# Side-chain replacements in a minibinder against a ribonuclease P protein

The target was the ribonuclease P protein component of Candidatus Cloacimonadota: MVRWITSHAEYTEFRNPDFYFRTANFYVPVLIRIGEAALGITNSRRIGNAVRRNLLKRRIKAWIHQNEGQIPDGFKLVLVSKSGAGQLSWQDLCNQLSTLCSMLQKRATS

The starting design was a 73-residue minibinder: SEAEERAIKRRLFAEMLAEAERIVGRELSQSVIDLAYGVFAQIPLEGNEEKDKDAAEDIILAYAQAFEEAGRQ

The two are predicted to dock like this:
């Protein structure tokens, strides 16, 4: 089960990330924290207007809901979109999210 | 060197913070600034100033937006 980060307090925990990942369209700061996986999504105004930002967020959430088993517990992370992320195809988005999950799984077993 | 990279990151961040505040139309809280810098400082410079400025601005504006949305919850 994946929990969503929505509070000021929880976002401020990322001031000192334990590590980060990068994909073609995301910066992903990560915290190692005991407990269920928690994810945040941040989309800058540079990716587009509110409609585009909300669409990207909705597509990410949809993928996560269908793929919760790929996300290991013990991490909090935030998907910080790069300015080009608003033009991602569904296929490219899925590929990048799958790659992120693989990198997290490798870190969890190390 | 690490000292040179830190100096470059601080300069780029300060420039993009000023630009982000102009875009938002207000000063950003210290909490947002500290959060954005903490994330940006972890990212290795690509060596292309324009791309490194984009990274700083992307991160600043993303966290400013996230705090604005969270404050409305």
């Amino acid at each position: 089960m994946v929990r969503w980060i929505t509070s000021h307090a929880e976002y401020t925990e990322f001031r000192n990330p334990d590590f980060y990942f990068r994909t073609a369209n995301f910066y992903v700061p990560v915290l190692i924290r005991i407990g269920e996986a928690a994810l945040g999504i941040t989309n800058s105004r540079r990716i587009g207007n509110a409609v585009r930002r909300n669409l990207l967020k909705r597509r990410i959430k949809a993928w996560i809901h269908q793929n919760e088993g790929q996300i290991p517990d013990g991490f909090k992370l935030v998907l910080v979109s790069k300015s080009g992320a608003g033009q991602l195809s569904w296929q490219d988005l899925c590929n990048q999210l799958s790659t992120l999950c693989s990198m997290l799984q490798k870190r969890a077993t190390s | 060197s690490e000292a040179e990279e830190r100096a470059i990151k601080r300069r780029l961040f300060a420039e993009m913070l000023a630009e982000a505040e102009r875009i938002v139309g207000r000063e950003l809280s210290q909490s947002v600034i500290d959060l954005a810098y903490g994330v940006f400082a972890q990212i290795p410079l690509e060596g292309n100033e324009e791309k490194d400025k984009d990274a700083a601005e992307d991160i600043i504006l993303a966290y400013a937006q996230a705090f604005e949305e969270a404050g409305r919850q």

The site on the target combined aromatic and nonpolar residues (Y11, F14, Y20, Y27, P29, V80) with basic ones (R15, R46, K57, K82). The binder met it with helix 2, helix 3 and the loop between them.

All structures and effects on binding described here were computed predictions, and none came from a laboratory test. Each variant was made from, and compared with, the best design up to that point, called the baseline.

## E46D/D54E

Introducing E46D/D54E into the binder left its predicted affinity about the same. Loop residue E46 had only grazed target R22, and the shorter aspartate made no steady contact. In helix 3, E54 kept the salt bridge to target R46 but not the backbone hydrogen bond, while both it and binder D58 gained hydrogen bonds to target S83. The pair was not carried forward.

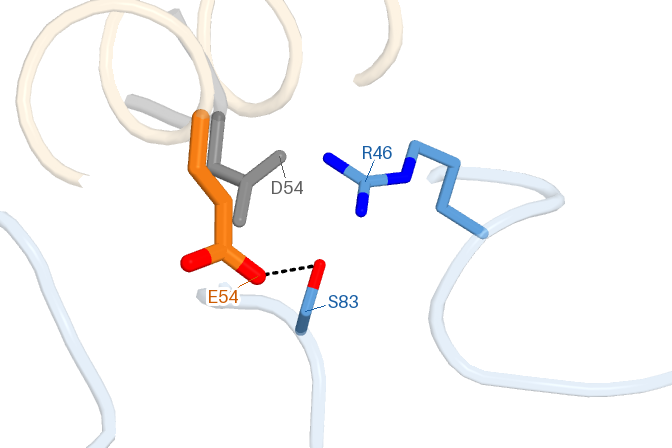
D54E beside target R46 and S83, with the old side chain in gray, the new one in orange and target residues in blue. In every panel, a dashed line is a polar contact in that particular model; the discussion ignores those that don't recur across predictions.

## I59L

I59L left the design a roughly equal binder in the prediction. Leucine preserved the packing of this helix 3 position against target Y27 and also reached target V80. Either aliphatic shape appeared to suit this surface, and I59 was retained.

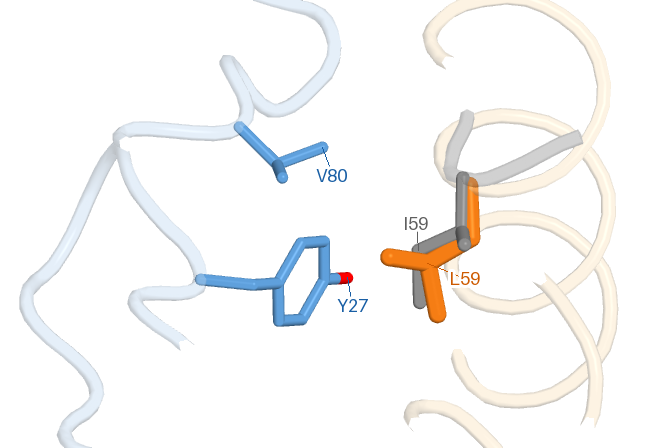
I59L with target Y27 and V80.

## A62G

The A62G variant was predicted to bind far more tightly than the baseline. In helix 3, A62 had rested against target T42, whereas glycine only brushed target T42, N43 and S44. Binder D58 gained packing against target R46, although binder I43 lost contact with target Y20 and binder D54 lost its backbone hydrogen bond to R46.

Glycine usually costs a helix some stability, so the result suggested that even a methyl group crowded this spot and that removing it let the helix settle against the target. A62G entered the baseline.

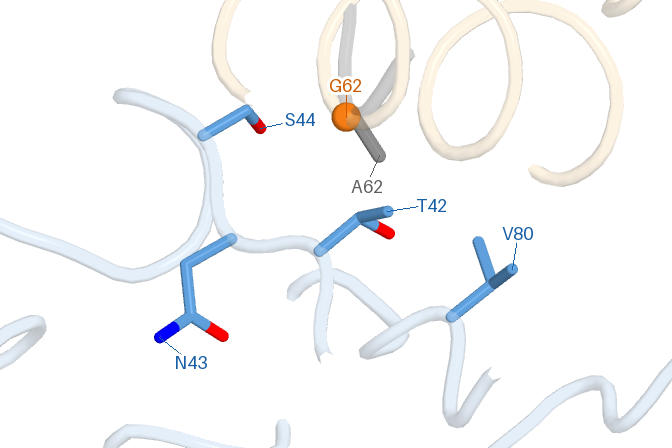
A62G with target T42, N43, S44 and V80.

## V39I/D58W

Our model estimated that V39I/D58W diminished binding. In helix 2, I39 lay against target P29 as valine had. In helix 3, D58 had formed a salt bridge with target R46 and a hydrogen bond to the backbone of target S83. Tryptophan spread across target S44, R46, I47 and S81 to S83 but made neither polar interaction, and binder P44 lost its backbone hydrogen bond to target R22. Broader packing may have been a poor substitute for the carboxylate, though neither replacement was tested alone. Both were dropped.

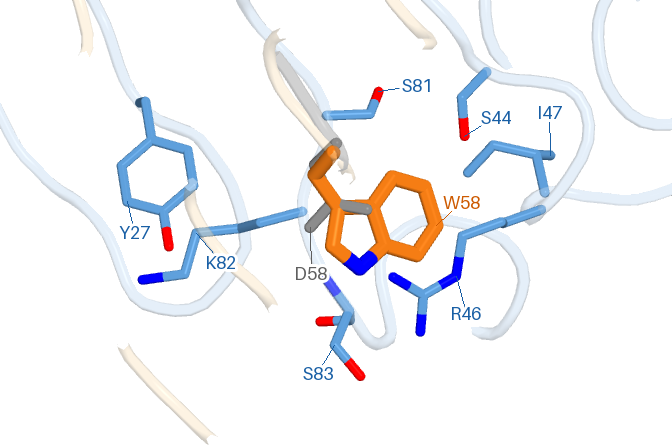
D58W with target residues including S44, R46, K82 and S83.

## F67E/A70S

Introducing F67E/A70S greatly decreased the predicted affinity. Near the end of helix 3, F67 had packed against target H8 and Y11 and made a backbone hydrogen bond to H8; glutamate kept only the H8 packing. Serine exchanged the contacts of A70 with target S7 and H8 for a hydrogen bond to the backbone of target T6. Target H8 also lost a hydrogen bond with binder G71 and gained one with binder S31. This patch probably favored nonpolar cover over polar groups, and the baseline stood.

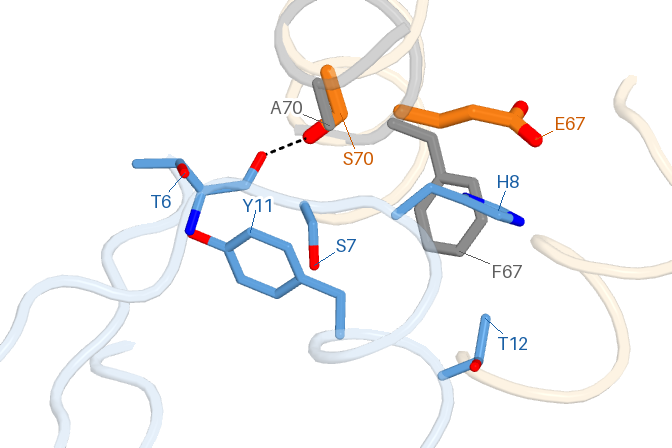
F67E/A70S with target T6, S7, H8, Y11 and T12.

## A55V/D58Q

A55V/D58Q left the design a much weaker binder in the prediction. Valine still touched target Y27 from helix 3. Glutamine hydrogen-bonded to target S44 and S83 but could not form the salt bridge of D58 with target R46. Binder D54 lost its own bridge to R46, and the backbone bond from binder P44 to target R22 disappeared. As with D58W, lost charge pairing was a plausible cause, although the bulkier valine could have contributed. The pair was set aside.

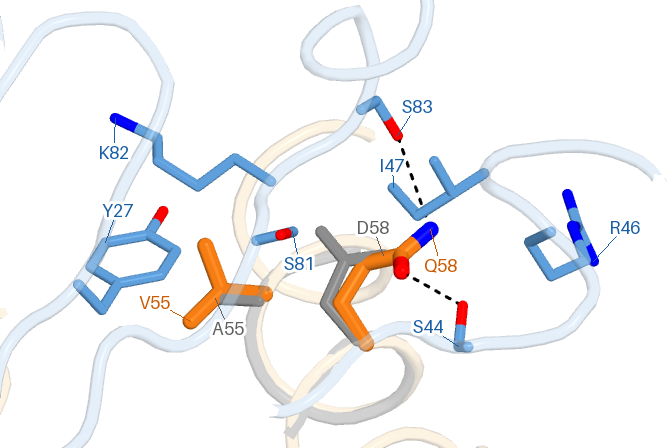
A55V/D58Q with target residues including Y27, S44, R46 and S83.

## L35T

The L35T variant was computed to bind more tightly than the baseline. From helix 2, leucine had contacted target Y11, T12 and F14, whereas threonine lay against F14 and R15. Binder F67 gained contact with target T12, while binder D34 stopped packing against target R15, as did binder Y63 against target V78 and V80. A smaller side chain may have fitted more comfortably, but the contacts gave no clear explanation. L35T joined A62G in the baseline.

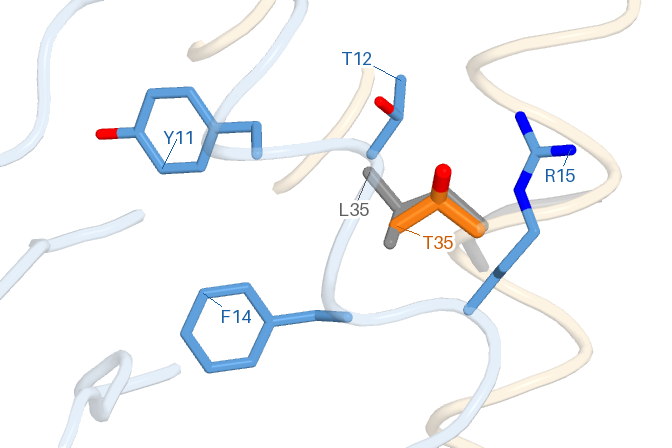
L35T with target Y11, T12, F14 and R15.

## T35Y/I59L

Our model estimated that T35Y/I59L sharply diminished binding. Binder T35 had contacted target F14 and R15, and binder I59 target Y27, but the variant could not be placed reliably enough to assign new contacts. Because I59L had been tolerated in an earlier baseline, the large ring at position 35 was the likelier cause, consistent with limited room there. Neither replacement was kept.

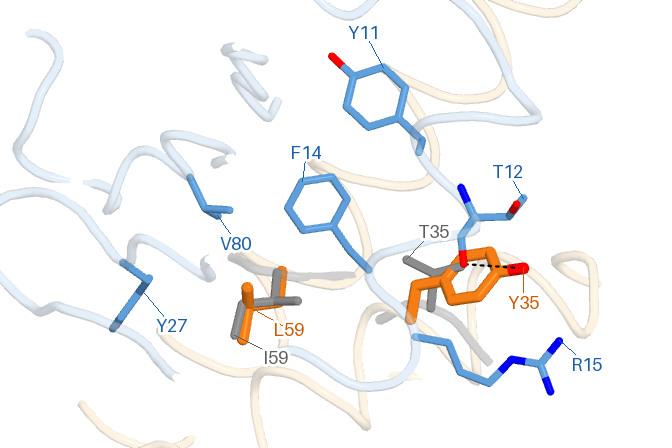
T35Y/I59L with target Y11, T12, F14, R15, Y27 and V80.

## D54E/E57L

Introducing D54E/E57L left the modelled affinity essentially unchanged. Both helix 3 positions gave up salt bridges to target R46: E54 scarcely reached it, and L57 simply lay against it. Binder L61 gained contact with target S44, and binder D58 stopped packing against R46 but kept its salt bridge. That remaining charge pair may have been sufficient. The baseline was retained.

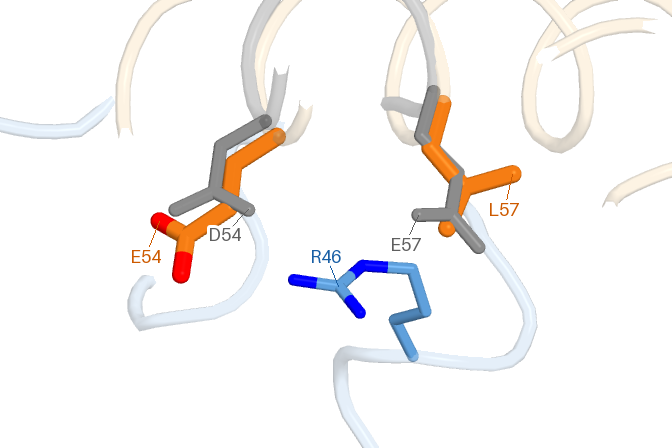
D54E/E57L with target R46.

## Q65L

Q65L made the design a weaker binder by prediction. The helix 3 glutamine had made only marginal contact with target N43, and leucine instead leaned on target R53. Binder D58 lost its packing against target R46, but that loss had been tolerated in D54E/E57L. A nonpolar side chain was perhaps ill suited to these polar, basic surroundings. Q65 was kept.

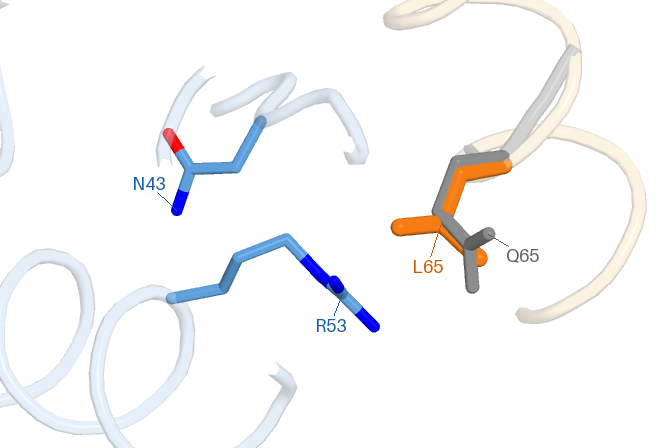
Q65L with target N43 and R53.

## A55W/E69Q

The A55W/E69Q variant was predicted to bind far more loosely than the baseline. Tryptophan kept the contact of A55 with target Y27 and added target K82, while farther along helix 3, glutamine lost the salt bridge of E69 with target K57. Binder D58 and L61 both gained contacts with target S44. Excess bulk at position 55, lost charge at position 69, or both could have been responsible. The variant was dropped.

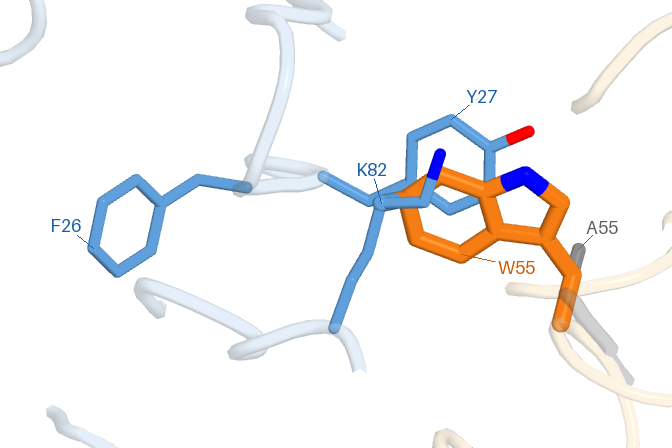
A55W with target F26, Y27 and K82.

## L61I/A66Q

Our model estimated that L61I/A66Q greatly diminished binding. In helix 3, I61 kept contact with target R46 and added S44, and Q66 touched target Y11 and T42 as alanine had. Binder Q65 gained contacts with target S44 and R45, while packing was lost between binder A70 and target S7 and between binder D58 and target R46. The longer glutamine may have displaced the helix, or the β-branched isoleucine strained it; the contacts did not settle which. Neither was adopted.

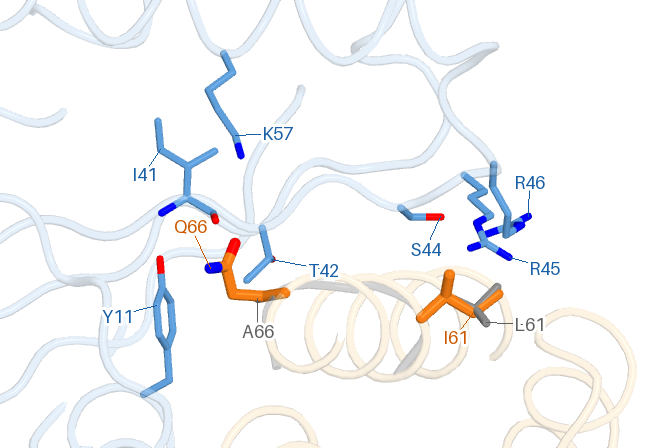
L61I/A66Q with target residues including Y11, T42, S44, R45 and R46.

## G38W

Introducing G38W caused a large decrease in predicted affinity. The helix 2 glycine had sat just within reach of target F14, R15 and P17. Tryptophan packed against R15, and binder D34 regained packing there too. The added contacts did not account for the decline, but a bulky ring may have hindered the close approach that glycine allowed. G38 was retained.

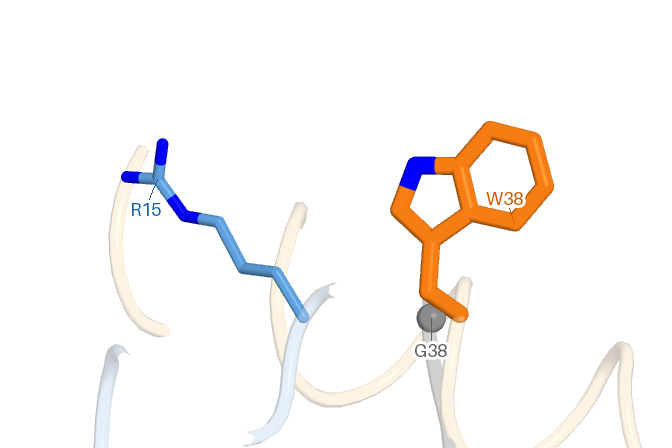
G38W with target R15.

## P44E

P44E left the design about as good a binder in the prediction. The loop proline had rested on target Y20 and made a backbone hydrogen bond to target R22. Glutamate lost the packing but made backbone hydrogen bonds to both residues, apparently an even exchange. The baseline kept P44.

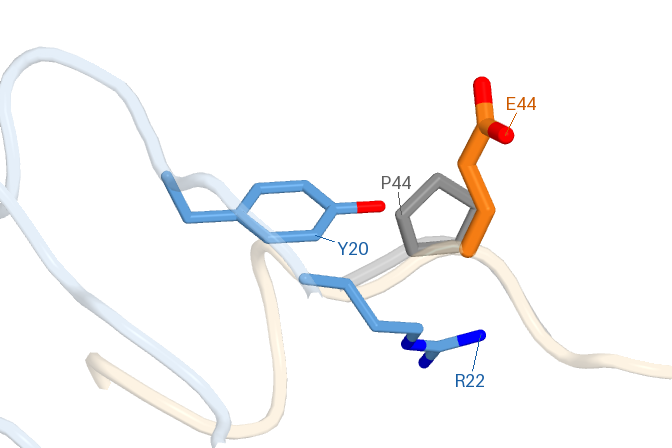
P44E with target Y20 and R22.

## E57D/Y63V

The E57D/Y63V variant was predicted to bind on a par with the baseline. D57 preserved both the packing and the salt bridge with target R46. Binder Y63 had lain against target Y11 and T42, whereas valine only skimmed T42. The backbone bond from binder P44 to target R22 and the contact of binder A70 with target H8 were also lost. The ring at position 63 thus seemed less important than its contacts implied. The pair was not carried forward.

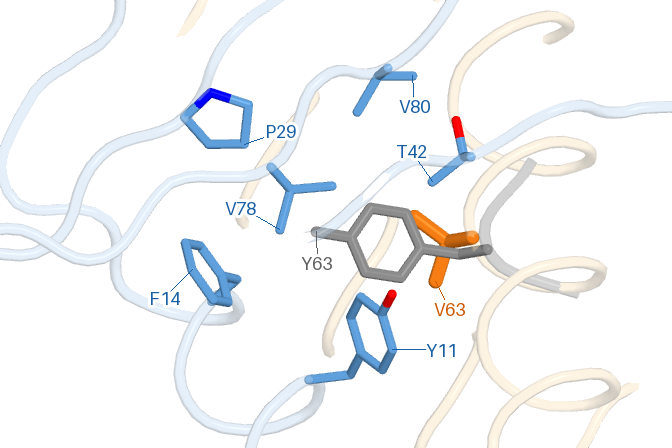
Y63V with target Y11, F14, P29, T42, V78 and V80.

## E57M/Q65D

Our model estimated that E57M/Q65D did not appreciably change binding. Methionine stayed against target R46 without a salt bridge, and binder D58 lost its packing there. Where Q65 had hardly engaged the target, aspartate formed a salt bridge with target R45 and a hydrogen bond to its backbone. Alongside Q65L, this fitted a preference for polar residues at position 65, though opposing effects could have cancelled. The baseline stood.

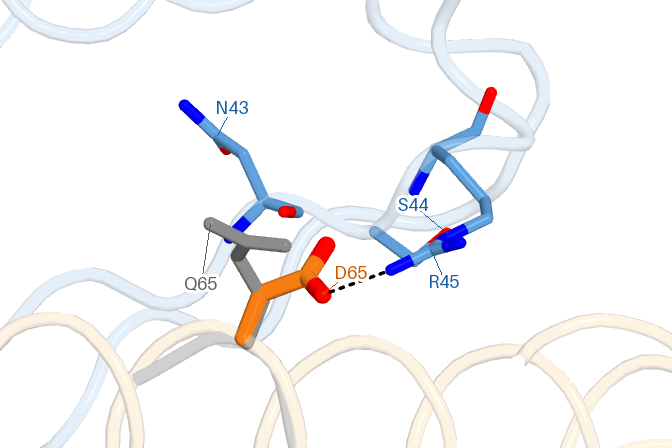
Q65D with target N43, S44 and R45.

## Q42S/E57L

Introducing Q42S/E57L increased the predicted affinity. In helix 2, serine kept the contact of Q42 with target P17, and in helix 3, leucine lay against target R46 without the former salt bridge. Binder D54 regained its backbone hydrogen bond to R46, binder I59 reached target V80 and binder L61 reached target S44, while binder D58 stopped packing against R46.

E57L had brought no gain when paired with D54E, so the benefit may have depended on S42, on keeping D54, or on the combination. Both replacements entered the baseline.

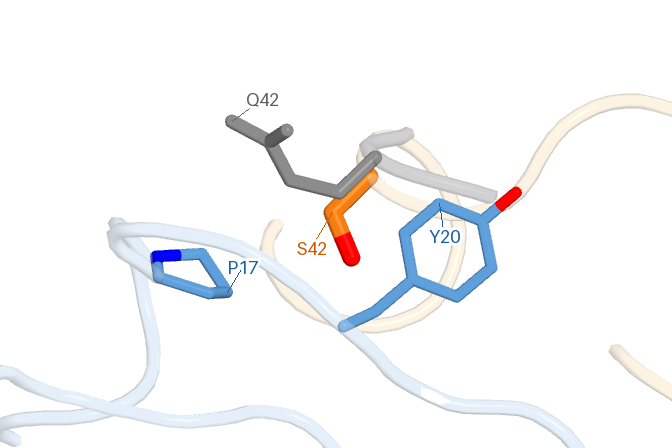
Q42S with target P17 and Y20.

## E46V

E46V left the design a comparable binder in the prediction. The loop glutamate had packed against target R22 in this baseline, and valine scarcely reached it. That contact appeared to contribute little, in keeping with E46D/D54E, and E46 was retained.

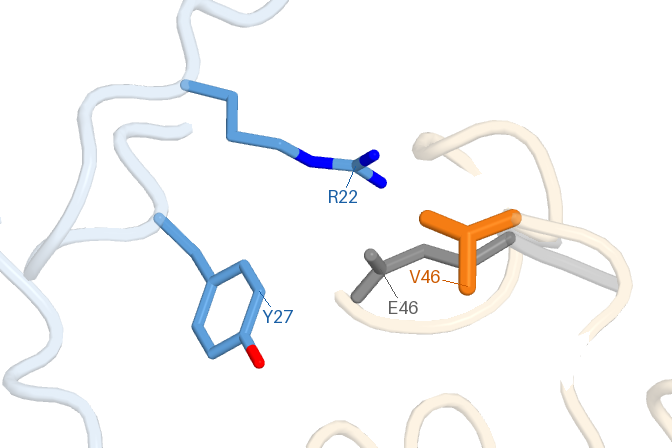
E46V with target R22 and Y27.

## L35T/Q42S/E57L/A62G

The best design overall carried L35T/Q42S/E57L/A62G: SEAEERAIKRRLFAEMLAEAERIVGRELSQSVIDTAYGVFASIPLEGNEEKDKDAALDIILGYAQAFEEAGRQ

It was predicted to bind far better than the starting design, and its interface was modelled with confidence.

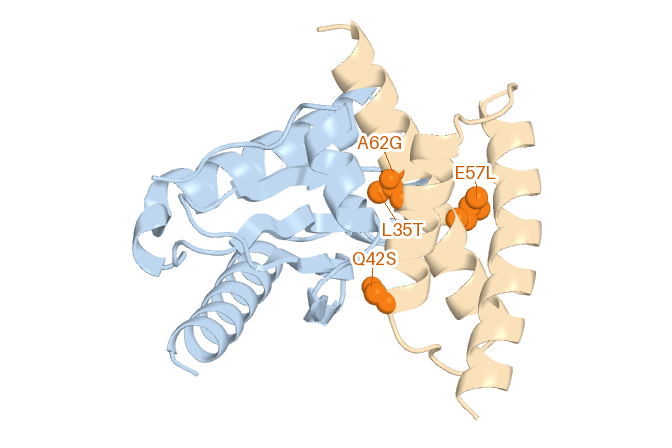
The whole final complex, with the target in pale blue, the binder in pale orange and side chains that differ from the start as orange spheres.

## What the predictions favored

The predictions favored small residues at several places where the binder's helices met the target. The clearest cases were glycine over alanine at binder position 62, opposite target T42 to S44, and, near target F14 and R15, threonine over leucine at 35 and glycine over tryptophan at 38. Alanine at 55 and 66 and serine at 42 followed the same trend, but were examined only in paired replacements.

Around these close fits, the modelled interface rested on acidic and nonpolar side chains. Binder D58 paired with target R46, binder E69 with target K57, and binder F67 and A70 covered the patch around target H8 and Y11. Every variant that replaced one of these fared worse, although none isolated a single residue. Binder D34 paired with target R15 but was never varied.

Other binder positions were more permissive. Position 59 accepted isoleucine or leucine against target Y27, and position 57 did not need a charge to lie against target R46. Positions 44, 46, 54 and 63 tolerated the replacements tried.

The predictions argued against large aromatics at binder positions 35, 38, 55 and 58, leucine at 65, polar replacements of F67 and A70 together, and removal of the charge at 58 or 69. They favored close-fitting helices with well-placed carboxylates over larger side chains that merely touched more of the target.